Researcher: The target is small ribosomal subunit protein bS16.

Target sequence: MVRLRMMRMGRKNRPYYRIGAFDAHEERDGKIIENLGTYDPMESNNEKQVTLKKERVEYWLGVGAKPTESVASVLKKFGIALKK

Starting minibinder sequence: SPEEEREDKLINVLAAINNGEPATEIVSAIRRLAKTEGAKENAQDIANDLKPIFRLHLDAATAVVKELKRVGDVNPVVQTIKKAVQEVVAENQ

Modeller: All the structures and binding effects discussed here are computed, not measured.

Researcher: The first trial is N12→V. On the binder's first helix, N12 touches and hydrogen-bonds to target E69. What happens?

Modeller: Predicted affinity rises, and this becomes the baseline. Valine rests against target E69 and S70, while binder R32 gains a salt bridge to E69. Covering this patch with side-chain carbons may be worth more than the lost hydrogen bond.

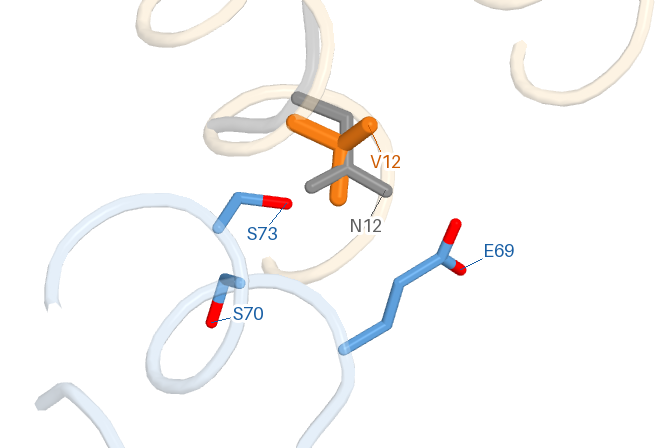
N12→V beside target E69, S70 and S73, with the old side chain gray, the new one orange and target residues blue. Each close-up shows one of several predicted models, with close polar atoms joined by dashes; the text goes by what most predictions agree on, which may be fewer bonds.

Researcher: What about I11→L + N48→E? I11, on the first helix, sits among target M6, Y17, Y39 and S70. N48, on the third, only grazes target N13.

Modeller: Predicted affinity falls sharply, so neither is kept. Both new residues have the same neighbours as before, though binder D8 loses its packing against target S70. Leucine's different branching may fit poorly, but the contacts don't explain so large a fall, and either edit could be responsible.

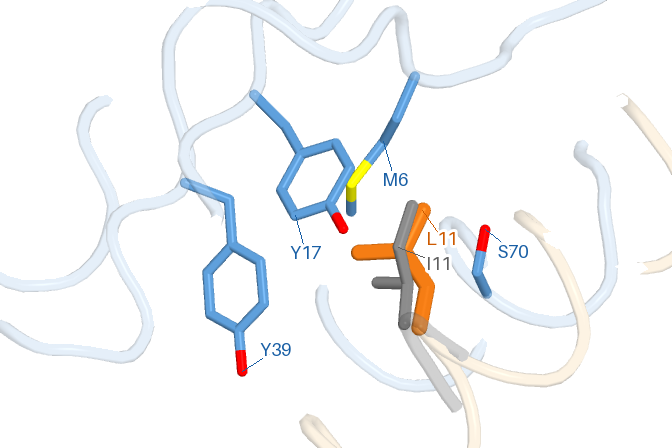
I11→L among target M6, Y17, Y39 and S70.

Researcher: Next is D8→G + R32→K. D8, on the first helix, hydrogen-bonds to target T68 and S70 but lies near the like-charged E69. R32 reaches that glutamate from the second helix.

Modeller: There is little change in predicted affinity, and the baseline stays. Glycine hardly reaches target S70, and lysine finds no lasting partner. Binder V12 loses S70, while binder A15 gains target V74. Relief of charge repulsion may offset the lost bonds.

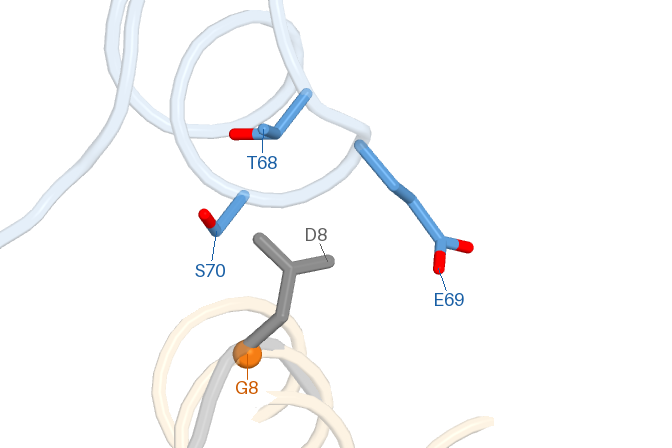
D8→G near target T68, E69 and S70.

Researcher: And I53→V + N92→S? I53, on the third helix, leans on target M42. N92, on the fifth, has no consistent contact with the target.

Modeller: The pair raises predicted affinity, and both join the baseline. Valine lies against target P41 instead, while serine remains unengaged. A better fit for the smaller side chain at binder position 53 is plausible, although neither edit is tested alone.

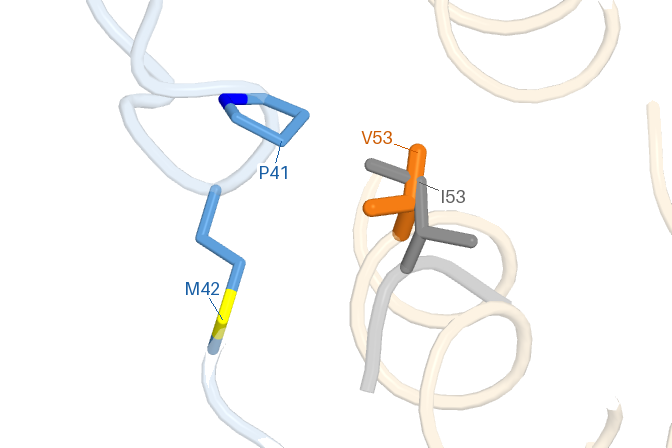
I53→V beside target P41 and M42.

Researcher: D49, on the third helix, forms a salt bridge with target R8 and touches P15. What does D49→R do?

Modeller: It brings a large fall in predicted affinity, so aspartate stays. The arginine hydrogen-bonds to target Y17 but presses against target R8, which also loses its bridge to binder E7. Setting two positive charges together at the expense of two salt bridges is the likely cause.

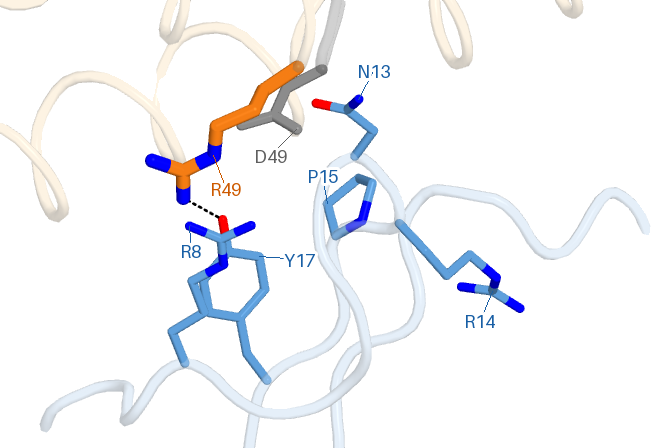
D49→R with target R8, N13, R14, P15 and Y17.

Researcher: How does D8→Y fare, replacing the aspartate that bonds to target T68 and S70?

Modeller: Predicted affinity falls, and the edit is dropped. Tyrosine hydrogen-bonds to target R5 and lies against T68 and S70 without bonding to them. Binder V12 also loses target S70. The ring may be too bulky for this small polar site.

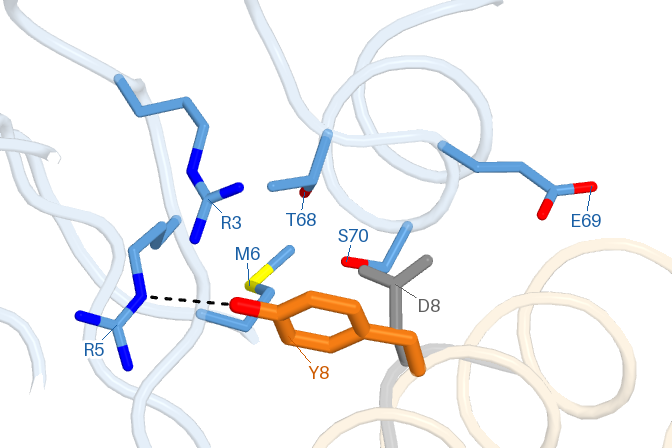
D8→Y near target R5, T68, E69 and S70.

Researcher: Consider E7→Q + I11→M. E7, on the first helix, has a salt bridge to target R8 and a hydrogen bond to Y17. I11 nestles among target M6, Y17, Y39 and S70.

Modeller: Predicted affinity falls steeply, leaving the baseline as it is. Glutamine hydrogen-bonds to target R8 and Y17 but cannot form the salt bridge, and methionine keeps isoleucine's neighbours. The missing charge, methionine's greater flexibility or both could account for it.

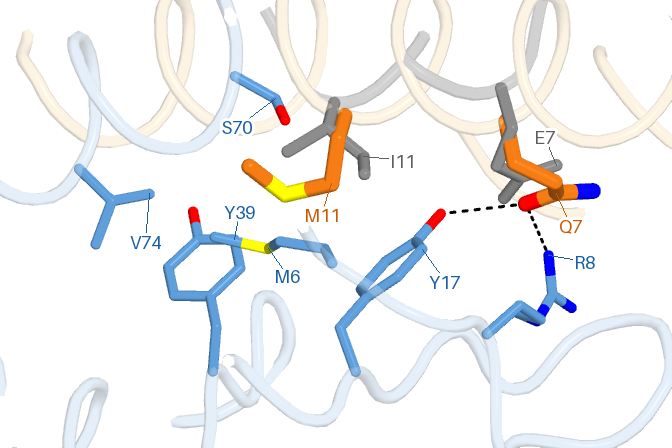
E7→Q + I11→M with target M6, R8, Y17, Y39 and S70.

Researcher: Further along that helix, L14 contacts target P15 and P41. What comes of L14→M?

Modeller: Predicted affinity holds about level, so leucine remains. Methionine reaches both prolines and also target Y17. The site seems to accept either hydrophobic side chain.

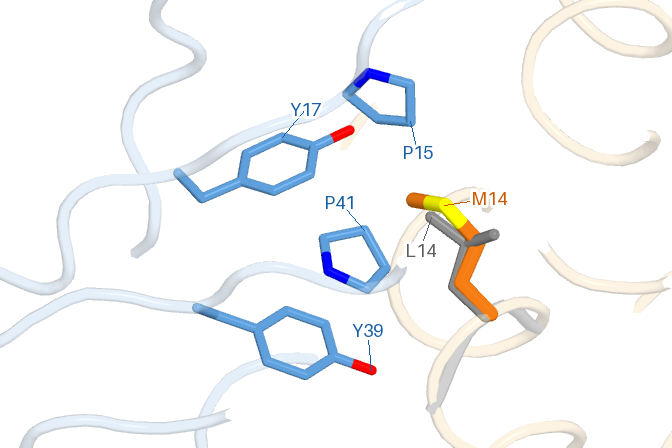
L14→M among target P15, Y17, Y39 and P41.

Researcher: What about D49→E, at the aspartate that pairs with target R8 and touches P15?

Modeller: It makes no clear difference to predicted affinity and isn't adopted. Glutamate preserves the bridge and trades the target P15 contact for a hydrogen bond to the backbone of target N13. With the charge retained, the extra length appears tolerable.

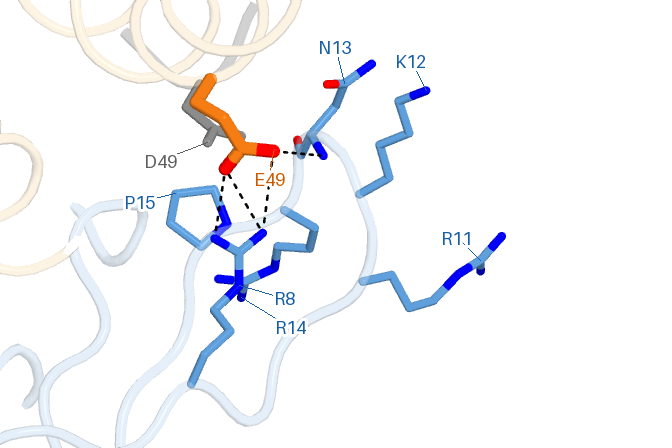
D49→E beside target R8, N13 and P15.

Researcher: Now D8→Y + V53→A. D8 bonds to target T68 and S70, and V53 rests on target P41.

Modeller: The fall in predicted affinity is large, and both are discarded. Tyrosine again touches T68 and S70 without bonding to them, while alanine scarcely reaches P41. Binder V12 loses target S70, and binder A15 gains target V74. Since D8→Y alone costs less, valine's contact with the proline probably matters.

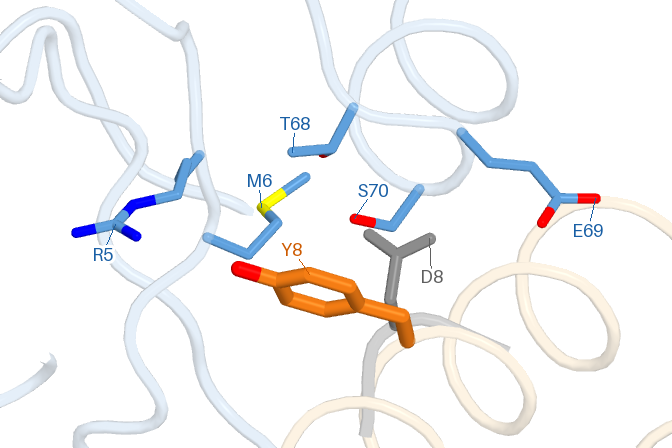
D8→Y with target R5, M6, T68, E69 and S70.

Researcher: A15, on the first helix, lightly brushes target Y39, S73 and V74. What follows from A15→L?

Modeller: Predicted affinity rises, and leucine enters the baseline. It fits against target Y39, S70 and V74, with its backbone hydrogen-bonded to Y39. Binder D8 adds contacts with target T68 and the E69 backbone, and binder N19 moves its hydrogen bond from the target's S73 backbone to K77. Leucine likely fills a partly hydrophobic space that alanine leaves open.

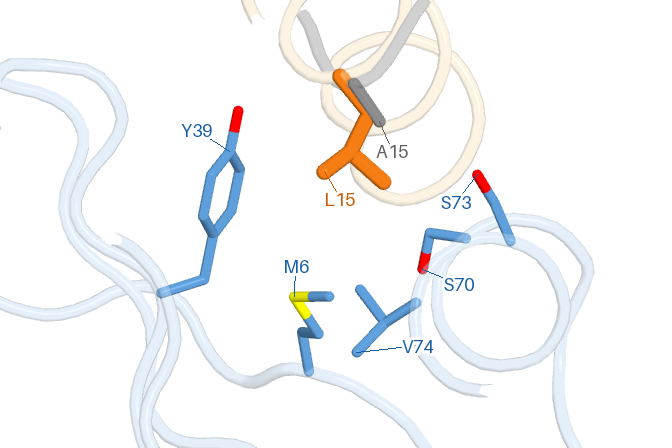
A15→L among target M6, Y39, S70, S73 and V74.

Researcher: Near the start of that helix, E4 forms a salt bridge with target R5. How about E4→Q?

Modeller: Predicted affinity is essentially unchanged, and glutamate stays. Glutamine lies against target R5 and hydrogen-bonds to the backbone of target E27. Either these contacts compensate or the bridge contributes little.

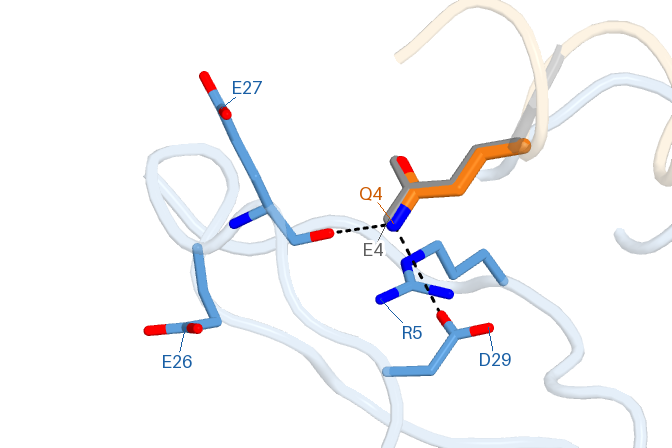
E4→Q near target R5, E26, E27 and D29.

Researcher: And S28→K, at a second-helix serine with no regular target partner?

Modeller: Predicted affinity hardly moves, so the baseline stands. Lysine finds no partner either, presumably because the position is too far from the target.

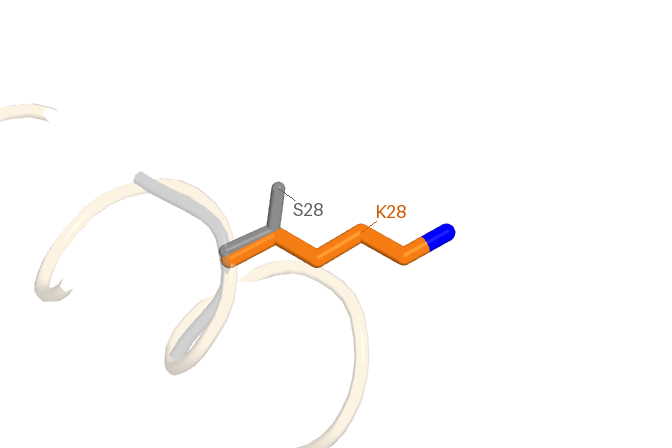
S28→K, with no target residue near enough to be drawn.

Researcher: Take V12→R + D49→Y. V12 touches target E69 and S70, while D49 now bonds to target R8 and the N13 backbone.

Modeller: Together they leave predicted affinity about the same, and neither is carried forward. Arginine keeps valine's neighbours and bridges to target E69, which loses its bonds to binder R32 and D8. Tyrosine spreads across target R8, N13, P15 and Y17, and binder P52 and V53 also reach P15. Broader packing may make up for aspartate's lost bridge, though one edit could be masking the other.

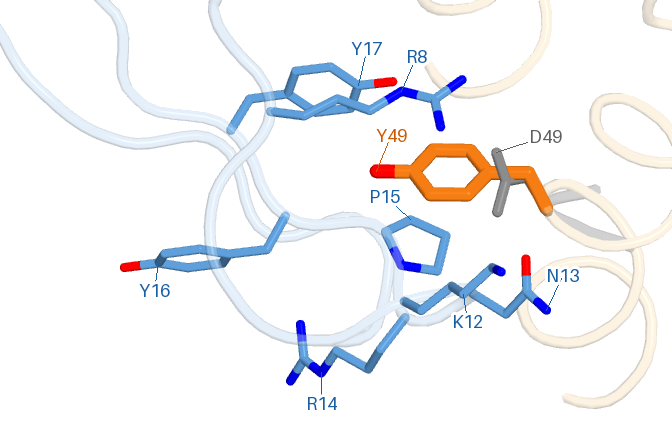
D49→Y beside target R8, N13, P15 and Y17.

Researcher: What does D8→G do alone? In this baseline, D8 hydrogen-bonds to target T68 and S70 and to the backbone of E69 and S70.

Modeller: Predicted affinity falls, so D8 is retained. Glycine just skims target S70, and binder R32 loses its bridge to target E69. The earlier glycine trial includes R32→K and uses a different baseline. Aspartate's bonding is now more extensive, which may make its removal costlier.

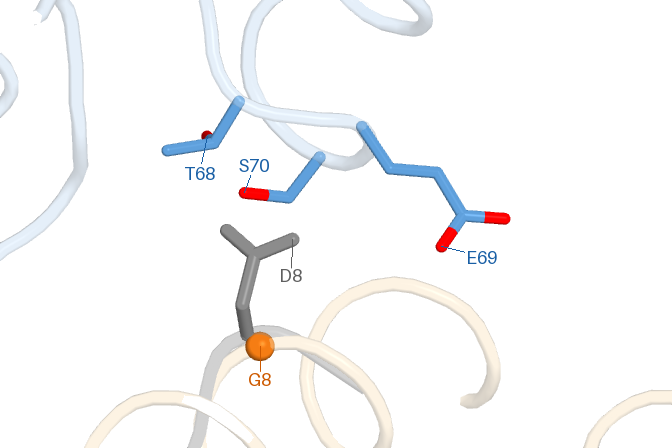
D8→G beside target T68, E69 and S70.

Researcher: How about D8→F + L10→R? D8 has those same bonds, and L10, also on the first helix, makes glancing contact with target R8 and Y17.

Modeller: Predicted affinity falls a long way, and neither is kept. Phenylalanine touches only target T68, and the new arginine sits near the positive target R8. Binder E7 loses its packing against R8, and binder R32 its salt bridge. Lost hydrogen bonds and repulsion may both contribute.

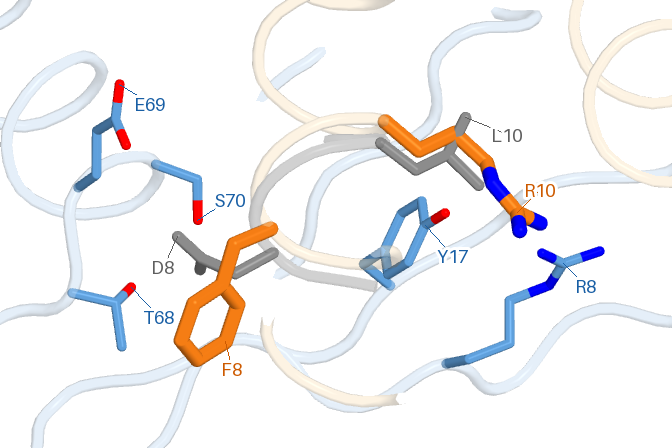
D8→F + L10→R with target R8, Y17, T68, E69 and S70.

Researcher: N18, late in the first helix, hydrogen-bonds to target Y39 and the P41 backbone, and touches Q49. What happens with N18→H?

Modeller: There is a fall in predicted affinity, so asparagine stays. Histidine instead touches target N46 and hydrogen-bonds to target Q49 and K77. The compact amide seems better shaped for the original partners, and the new bonds apparently don't repay their loss.

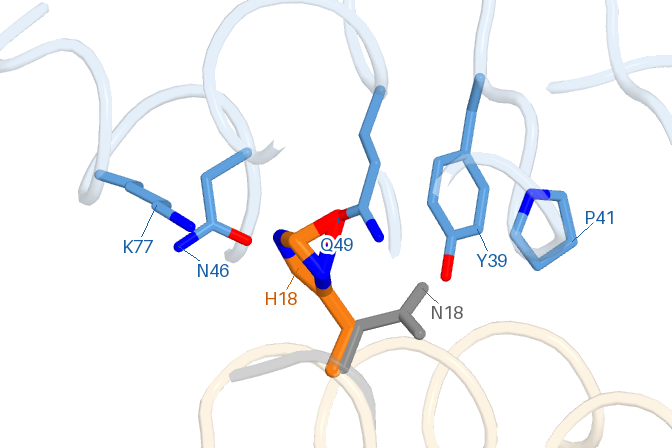
N18→H among target Y39, P41, N46, Q49 and K77.

Researcher: And V12→I, where valine lies against target E69 and S70?

Modeller: Predicted affinity is much the same, and valine remains. Isoleucine covers the same residues, while binder D8 loses some contact with target T68. The extra carbon appears to add nothing useful.

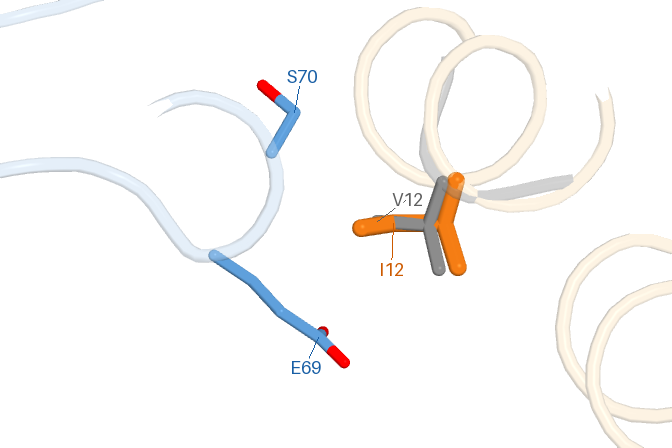
V12→I beside target E69 and S70.

Researcher: Which design ranks best overall?

Modeller: The baseline carrying N12→V + A15→L + I53→V + N92→S. Its predicted affinity is far above that of the starting design, and its interface is modelled with confidence.

Final sequence: SPEEEREDKLIVVLLAINNGEPATEIVSAIRRLAKTEGAKENAQDIANDLKPVFRLHLDAATAVVKELKRVGDVNPVVQTIKKAVQEVVAESQ

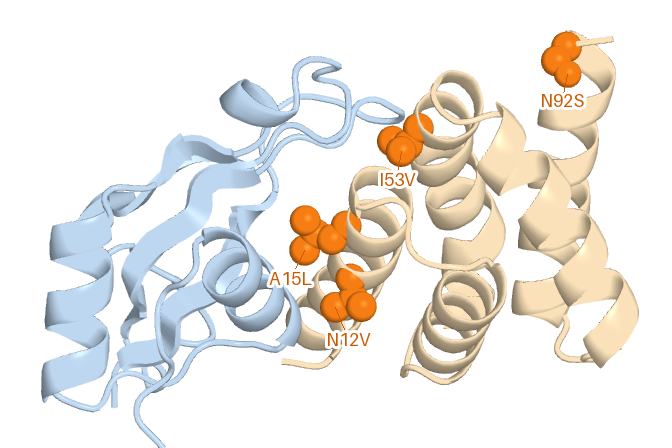
The whole final complex, with the target pale blue, the binder pale orange and side chains that differ from the start as orange spheres.

Researcher: What does this target want from a binder?

Modeller: The predictions favor a hydrophobic face on the binder's first helix. That means isoleucine at 11 against target M6, Y17 and Y39, valine or isoleucine at 12, leucine or methionine at 14, and leucine at 15 reaching target Y39 and V74. On the third helix, they favor valine at 53 against target P41. The evidence for 11 and 53 comes from paired edits.

Around that face, they favor binder D8 bonding to target T68 and S70, and binder N18 bonding to target Y39 and P41. Acidic residues at binder 7 and 49 suit target R8, though tyrosine at 49 is tolerated alongside V12→R. Binder positions 4 and 28 accept the edits tried.

The predictions argue against positive charge near target R8, aromatic rings at binder 8 or glycine there in the final design, histidine at 18, and probably shrinking 53 to alanine.